# Mutating a minibinder against a Knr4/Smi1-like protein

A histidine stands in a loop of the target, between a valine and a glycine, at a binding site that also includes acidic and basic side chains. The target is a Knr4/Smi1-like domain-containing protein from Bacillaceae, and the binder is a helical protein of 63 residues.

Target sequence: MLYEKFVKKAKQQDERNDFAELEDSTSKSLPEPVRKFYSYANPVDVELRMSDLTSIKLYSADSLPALQQEYRMPEEFFVVATREGDPIFIKNGKVYTAVHGAGEWEKELLFNSFNEFLENIIDQIKL

Starting binder: VRGMRRSDLMAAFDRAYLERLEARNGTGTLSDPALLRAYREAKAAFRAAVDRRDYDEIERRLQ

Here is the predicted structure of the unmutated complex.
Amino acid sequence: MLYEKFVKKAKQQDERNDFAELEDSTSKSLPEPVRKFYSYANPVDVELRMSDLTSIKLYSADSLPALQQEYRMPEEFFVVATREGDPIFIKNGKVYTAVHGAGEWEKELLFNSFNEFLENIIDQIKL
Amino acid sequence: VRGMRRSDLMAAFDRAYLERLEARNGTGTLSDPALLRAYREAKAAFRAAVDRRDYDEIERRLQ
Repeated sequence: MLYEKFVKKAKQQDERNDFAELEDSTSKSLPEPVRKFYSYANPVDVELRMSDLTSIKLYSADSLPALQQEYRMPEEFFVVATREGDPIFIKNGKVYTAVHGAGEWEKELLFNSFNEFLENIIDQIKL
Repeated sequence: VRGMRRSDLMAAFDRAYLERLEARNGTGTLSDPALLRAYREAKAAFRAAVDRRDYDEIERRLQ
């Protein structure tokens, strides 16, 4: 299963990476692809070192509301992670990144789905 | 800063840098090419300090 493989790889890379249960009340605020993964495994202090030596942080469900405010995201965008401080966000089911602090969002399409994002991490994680 | 993971250090840098920019310029926008270039250079220098584990430099740049 994709989610199980992801969690195993994350924990294998660093013992600080952990996952917890998601409370039902918190899950309702998450968009569907994020909610599905977080209902399986809610990240707790998860940082993934990639083969290109960059780091991706996955944020806990409790941290996500503050994260949206920090990045000043329009309602249609949902930030779920950062890569070297830049937001990784979802819009219409697709995964993008942008330069933090740019006056107009110059977004870059990274993946056509959240599951492809997770698959890419599994494939590129530095073990 | 010694106990912080790389992603937390990078987020702290961006927060501090962009907050200072907003205080100085009235908004934290990087729409000006010169401002974007300066930000990218500062971030690259900070990243290099993190890579070297130069914690004194890391702390200075977070101020």

All structures and binding effects described here were predicted by computer, and none was measured in a laboratory. Each design was made from the best one so far, called the parent, and compared with it.

## Design 1: R5E

R5E was predicted to make binding much weaker. In a binder loop, Arg5 had formed salt bridges with the target's Asp14 and Asp45 and hydrogen-bonded to its Asn17. The variant could not be placed reliably, probably because glutamate brought negative charge to those aspartates.

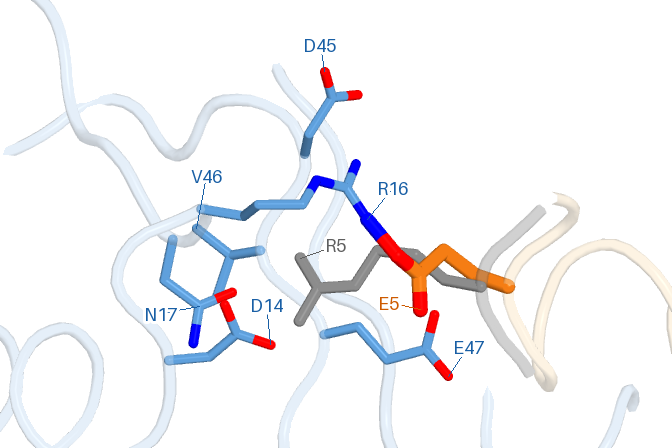
R5E near target Asp14, Asn17 and Asp45, with the old side chain gray, the new one orange and target residues blue. Here and below, any dashes link polar atoms that lie close in one sampled model; some don't hold up in repeat predictions, and the text doesn't count them.

## Design 2: M10D/L36R

The binder with M10D/L36R fell far short of the parent in the prediction. Met10, in helix 1, had rested against the target's Glu84, which aspartate only grazed and may have repelled. Position 36, in helix 2, made marginal contact before and after. Neither mutation was tested alone.

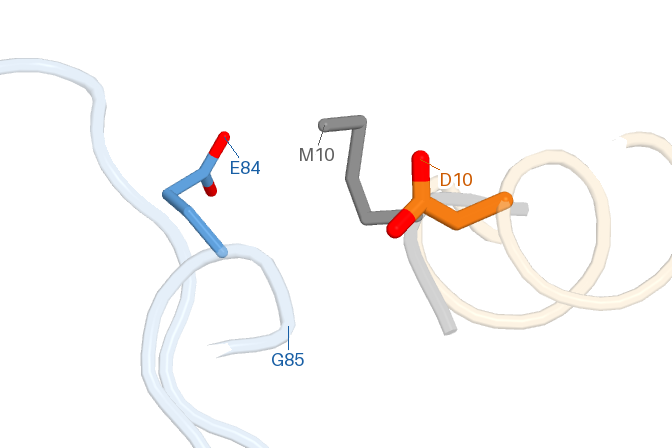
M10D beside target Glu84 and Gly85.

## Design 3: R6Y/D8K

The R6Y/D8K variant was expected to bind much more weakly than the parent. In helix 1, Arg6 had paired with the target's Glu84, and Asp8 with its Lys57. The mutations removed one charge and reversed the other, a plausible reason why no dependable complex emerged.

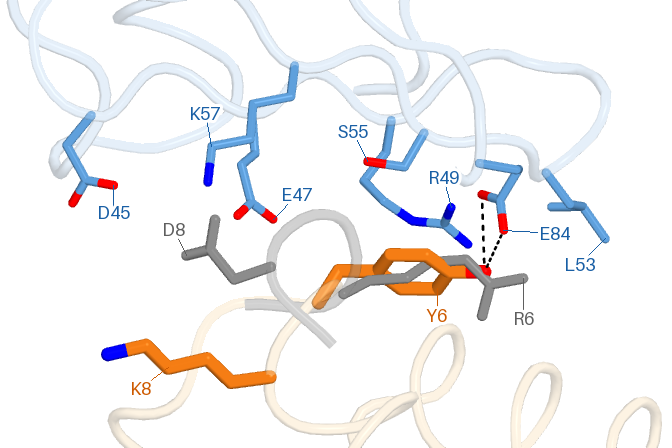
R6Y/D8K among target Glu47, Arg49, Lys57 and Glu84.

## Design 4: A45R

A45R likely left complex formation unaffected, according to the calculation. Neither alanine nor arginine at this helix 2 position kept in contact with the target, so the added charge apparently had no partner. The parent was retained.

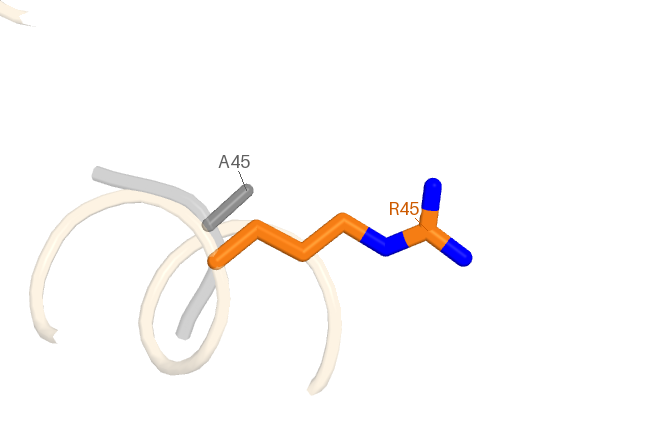
A45R, with no target residue close enough to be drawn.

## Design 5: R5K/R47E

Our model suggested that R5K/R47E severely hindered recognition, and it gave no trustworthy arrangement. Lysine kept the charge of binder Arg5 but lacked its branched, hydrogen-bonding guanidinium group. In helix 2, glutamate replaced an arginine that had formed a salt bridge with the target's Glu84. Either mutation could have been responsible.

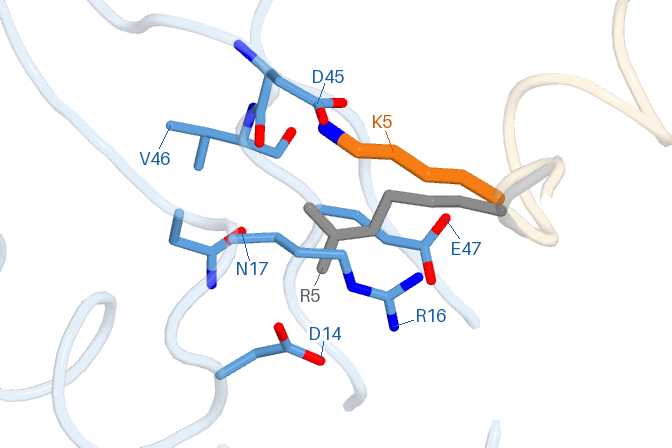
R5K laid onto the parent's pose, near target Asp14, Asn17 and Asp45.

## Design 6: R6Y/D8N

R6Y/D8N made predicted binding much weaker, again without a reliable placement. Neutral asparagine avoided putting a positive charge beside the target's Lys57, but the salt bridges of binder Arg6 and Asp8 were still impossible. R6Y was shared with design 3, which made it a suspect without isolating its effect.

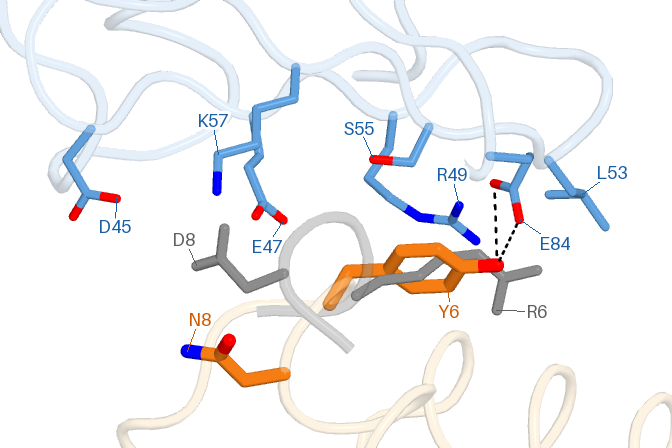
R6Y/D8N among target Glu47, Arg49, Lys57 and Glu84.

## Design 7: R5A/R15N

The binder with R5A/R15N was computed to underperform the parent by a wide margin. Alanine lost the polar network of Arg5 and merely brushed the target's Glu47. Asparagine, in helix 1, gave up Arg15's salt bridge to target Glu70. The link between binder Glu22 and target Arg72 also disappeared, suggesting a broad loss of charge pairing.

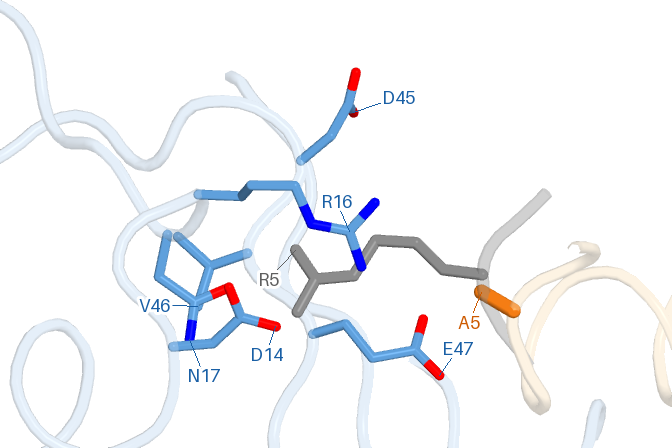
R5A near target Asp14, Asp45 and Glu47.

## Design 8: L18I

The L18I variant was expected to bind more strongly than the parent. Leucine in helix 1 had touched the target's His100 and Gly101, whereas isoleucine lay against His100 alone. Elsewhere, binder Arg6 gained contact with target Arg49 and a hydrogen bond to Ser55, and binder Asp14 settled against target Gly85. Isoleucine, which branches closer to the backbone, may have seated the helix better. This design became the parent.

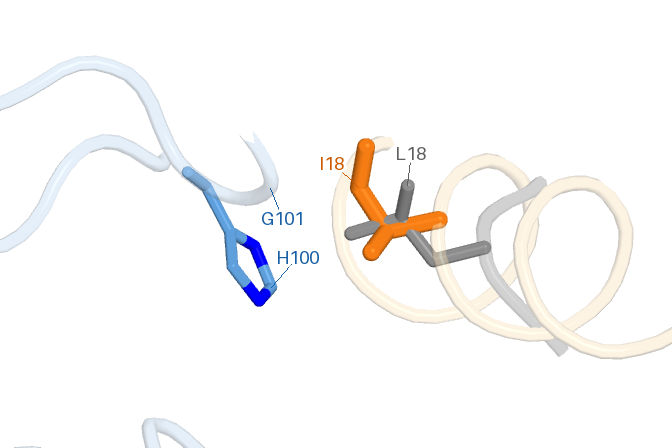
L18I beside target His100 and Gly101.

## Design 9: G3N/S31Q

G3N/S31Q appeared to leave modelled complex formation about the same. Both positions lay in binder loops, and residue 3 made no lasting contact in either form. Ser31 had skimmed the target's Ala102, while the longer glutamine reached Trp105. Loss of the backbone hydrogen bond between binder Leu30 and target Gly101 may have offset that gain. Neither mutation was carried forward.

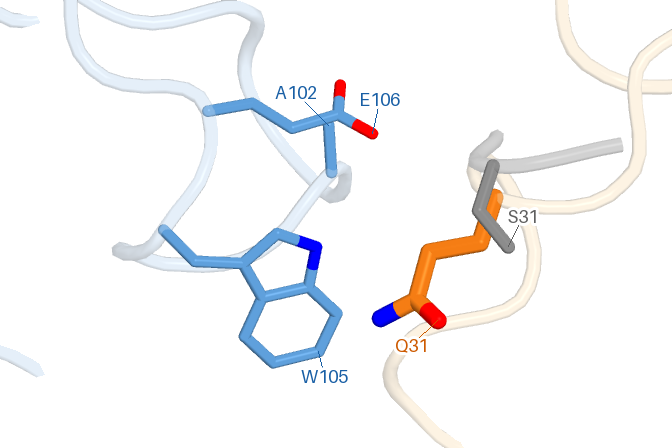
S31Q near target Ala102, Trp105 and Glu106.

## Design 10: S7H/G28Y

Our model suggested that S7H/G28Y greatly impaired recognition. In helix 1, histidine lost Ser7's side-chain hydrogen bond to the target's Glu47, although it kept the backbone bond and reached target Ser55 and Thr82. Tyrosine, replacing a loop glycine, lay against target Arg72 and Gly101. The added contacts did not explain the result, though crowding or loop strain was possible.

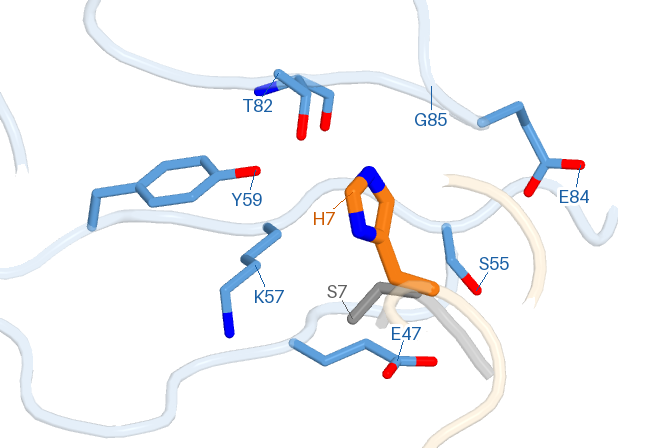
S7H among target Glu47, Ser55, Lys57 and Thr82.

## Design 11: S31Q/R47Q

S31Q/R47Q was predicted to make binding stronger. Gln31 now lay against both Ala102 and Trp105 of the target, a fuller contact than serine had made. Binder Gln47 replaced arginine's salt bridge to target Glu84 with a hydrogen bond. S31Q had brought no gain alongside G3N, but neither of the present mutations was tested alone, so the credit belonged to the pair. Both entered the new parent.

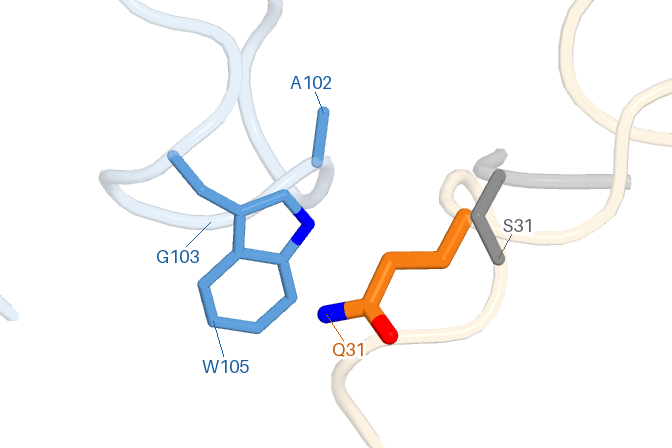
S31Q near target Ala102, Gly103 and Trp105.

## Design 12: S7E/D8E

The binder with S7E/D8E underperformed the parent in the prediction. Glu7 gained hydrogen bonds to the target's Ser55 and Thr82, but lost serine's side-chain bond to Glu47 and brought negative charge near Glu84. Binder Glu8, though still acidic, lost the salt bridge to target Lys57. Side-chain length therefore seemed to matter as well as charge.

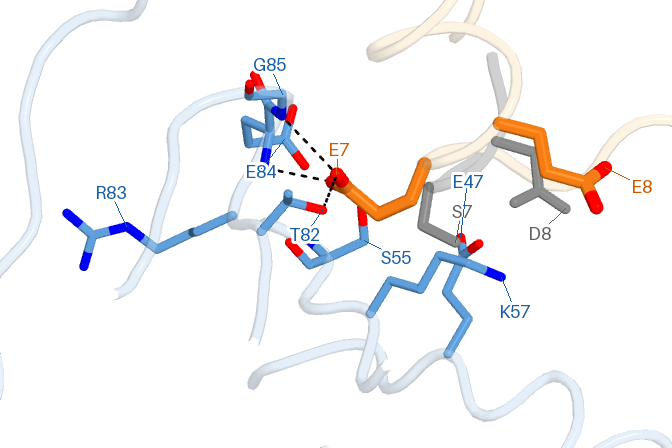
S7E/D8E among target Glu47, Lys57, Thr82 and Glu84.

## Design 13: D8P/E22H

The D8P/E22H variant was expected to bind far more weakly, and its position on the target was unresolved. The mutations removed the helix 1 acids that had paired with target Lys57 and Arg72, respectively. Proline, which lacks a backbone amide hydrogen, may also have disturbed the helix.

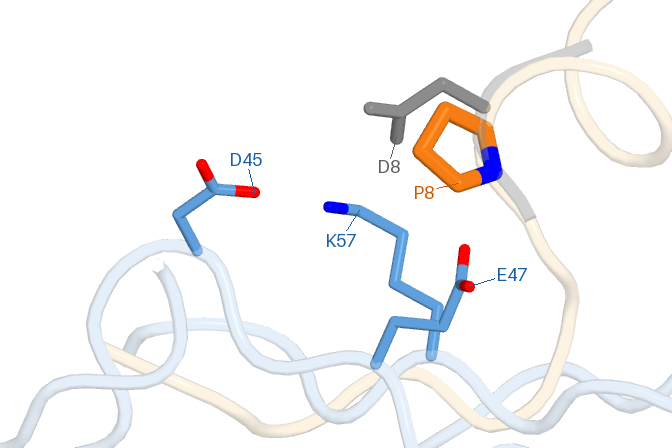
D8P laid onto the parent's pose, near target Asp45, Glu47 and Lys57.

## Design 14: R40Y/Q47K

R40Y/Q47K likely disfavored complex formation, by the model's estimate. In helix 2, Tyr40 only grazed the target's Val99, as arginine had. Lys47 turned glutamine's hydrogen bond with target Glu84 into a salt bridge. These contacts offered no clear cause, but restoring the charge pair was not enough to improve this design.

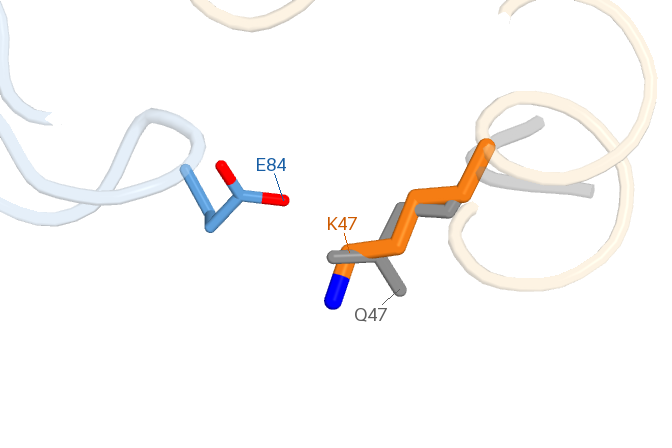
Q47K beside target Glu84.

## Design 15: R5H/D14N

Our model suggested that R5H/D14N strongly hindered recognition. His5 hydrogen-bonded to the target's Arg16 but lacked arginine's salt bridges to Asp14 and Asp45. In helix 1, Asn14 removed a like charge near target Asp86 and exchanged a hydrogen bond to His100 for one to the Gly85 backbone. The lost salt bridges probably outweighed any relief.

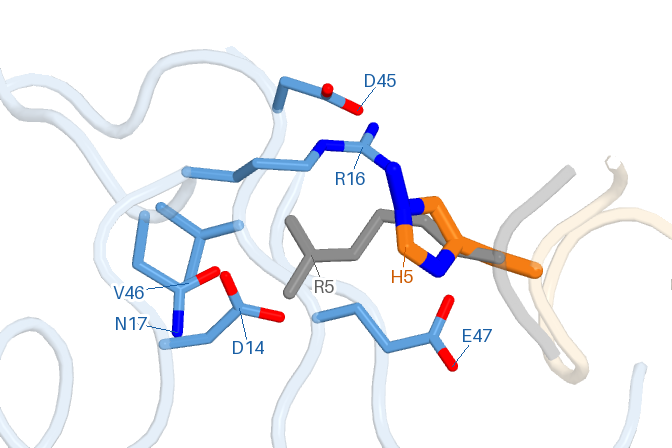
R5H near target Asp14, Arg16 and Asp45.

## Design 16: R5Y/A11G

R5Y/A11G made computed binding much weaker. Like histidine, Tyr5 bonded to the target's Arg16 and lay against Glu47 without pairing with the aspartates. Gly11 lost alanine's faint contact with target Tyr59 and Gly85 and may have loosened helix 1. Binder Arg6 also lost its backbone hydrogen bond to target Glu47.

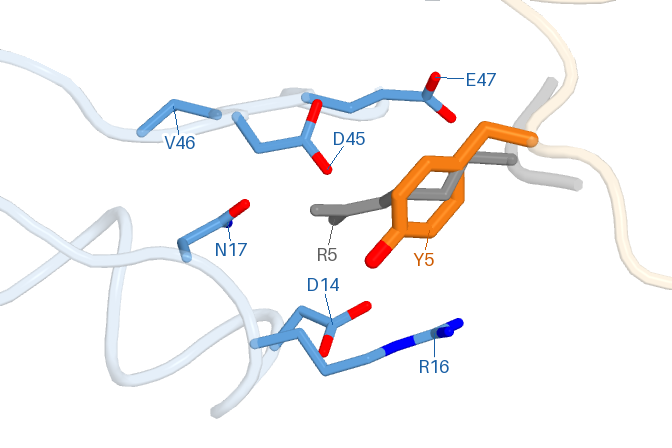
R5Y near target Asp14, Arg16, Asp45 and Glu47.

## What the predictions favored

The best binder was design 11, which carried L18I/S31Q/R47Q. It was predicted to bind better than the starting design, with a confidently modelled interface.

Final binder: VRGMRRSDLMAAFDRAYIERLEARNGTGTLQDPALLRAYREAKAAFQAAVDRRDYDEIERRLQ

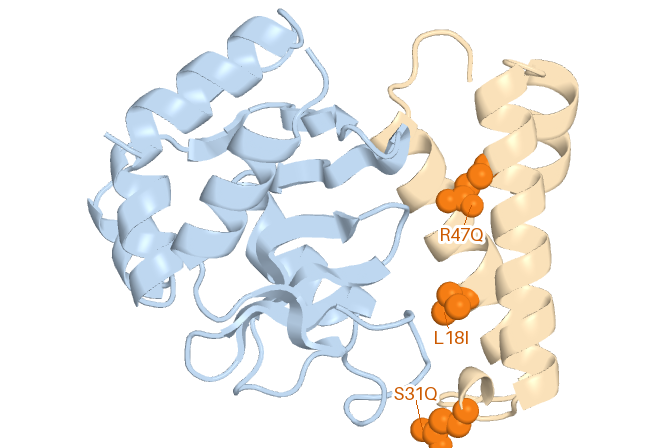
The final complex, with the target pale blue, the binder pale orange and side chains that differ from the start shown as orange spheres.

Above all, the predictions favored arginine at binder position 5, facing the target's Asp14, Asn17 and Asp45. Every design that replaced it fared far worse, although only R5E was tested alone. They also favored keeping a small hydrogen-bonding serine at position 7 for target Glu47, and the pairing of binder Arg6, Asp8, Arg15 and Glu22 with target Glu84, Lys57, Glu70 and Arg72, respectively. That evidence came from double mutations.

Uncharged side chains suited several other positions: Met10 against target Glu84, Ile18 against His100, and, in combination, Gln31 against Trp105 and Gln47 bonded to Glu84. The features to avoid, as far as these designs showed, were new acids beside the target's carboxylates, larger residues at position 7, and proline or glycine in helix 1. Extra contacts alone did not ensure stronger predicted binding.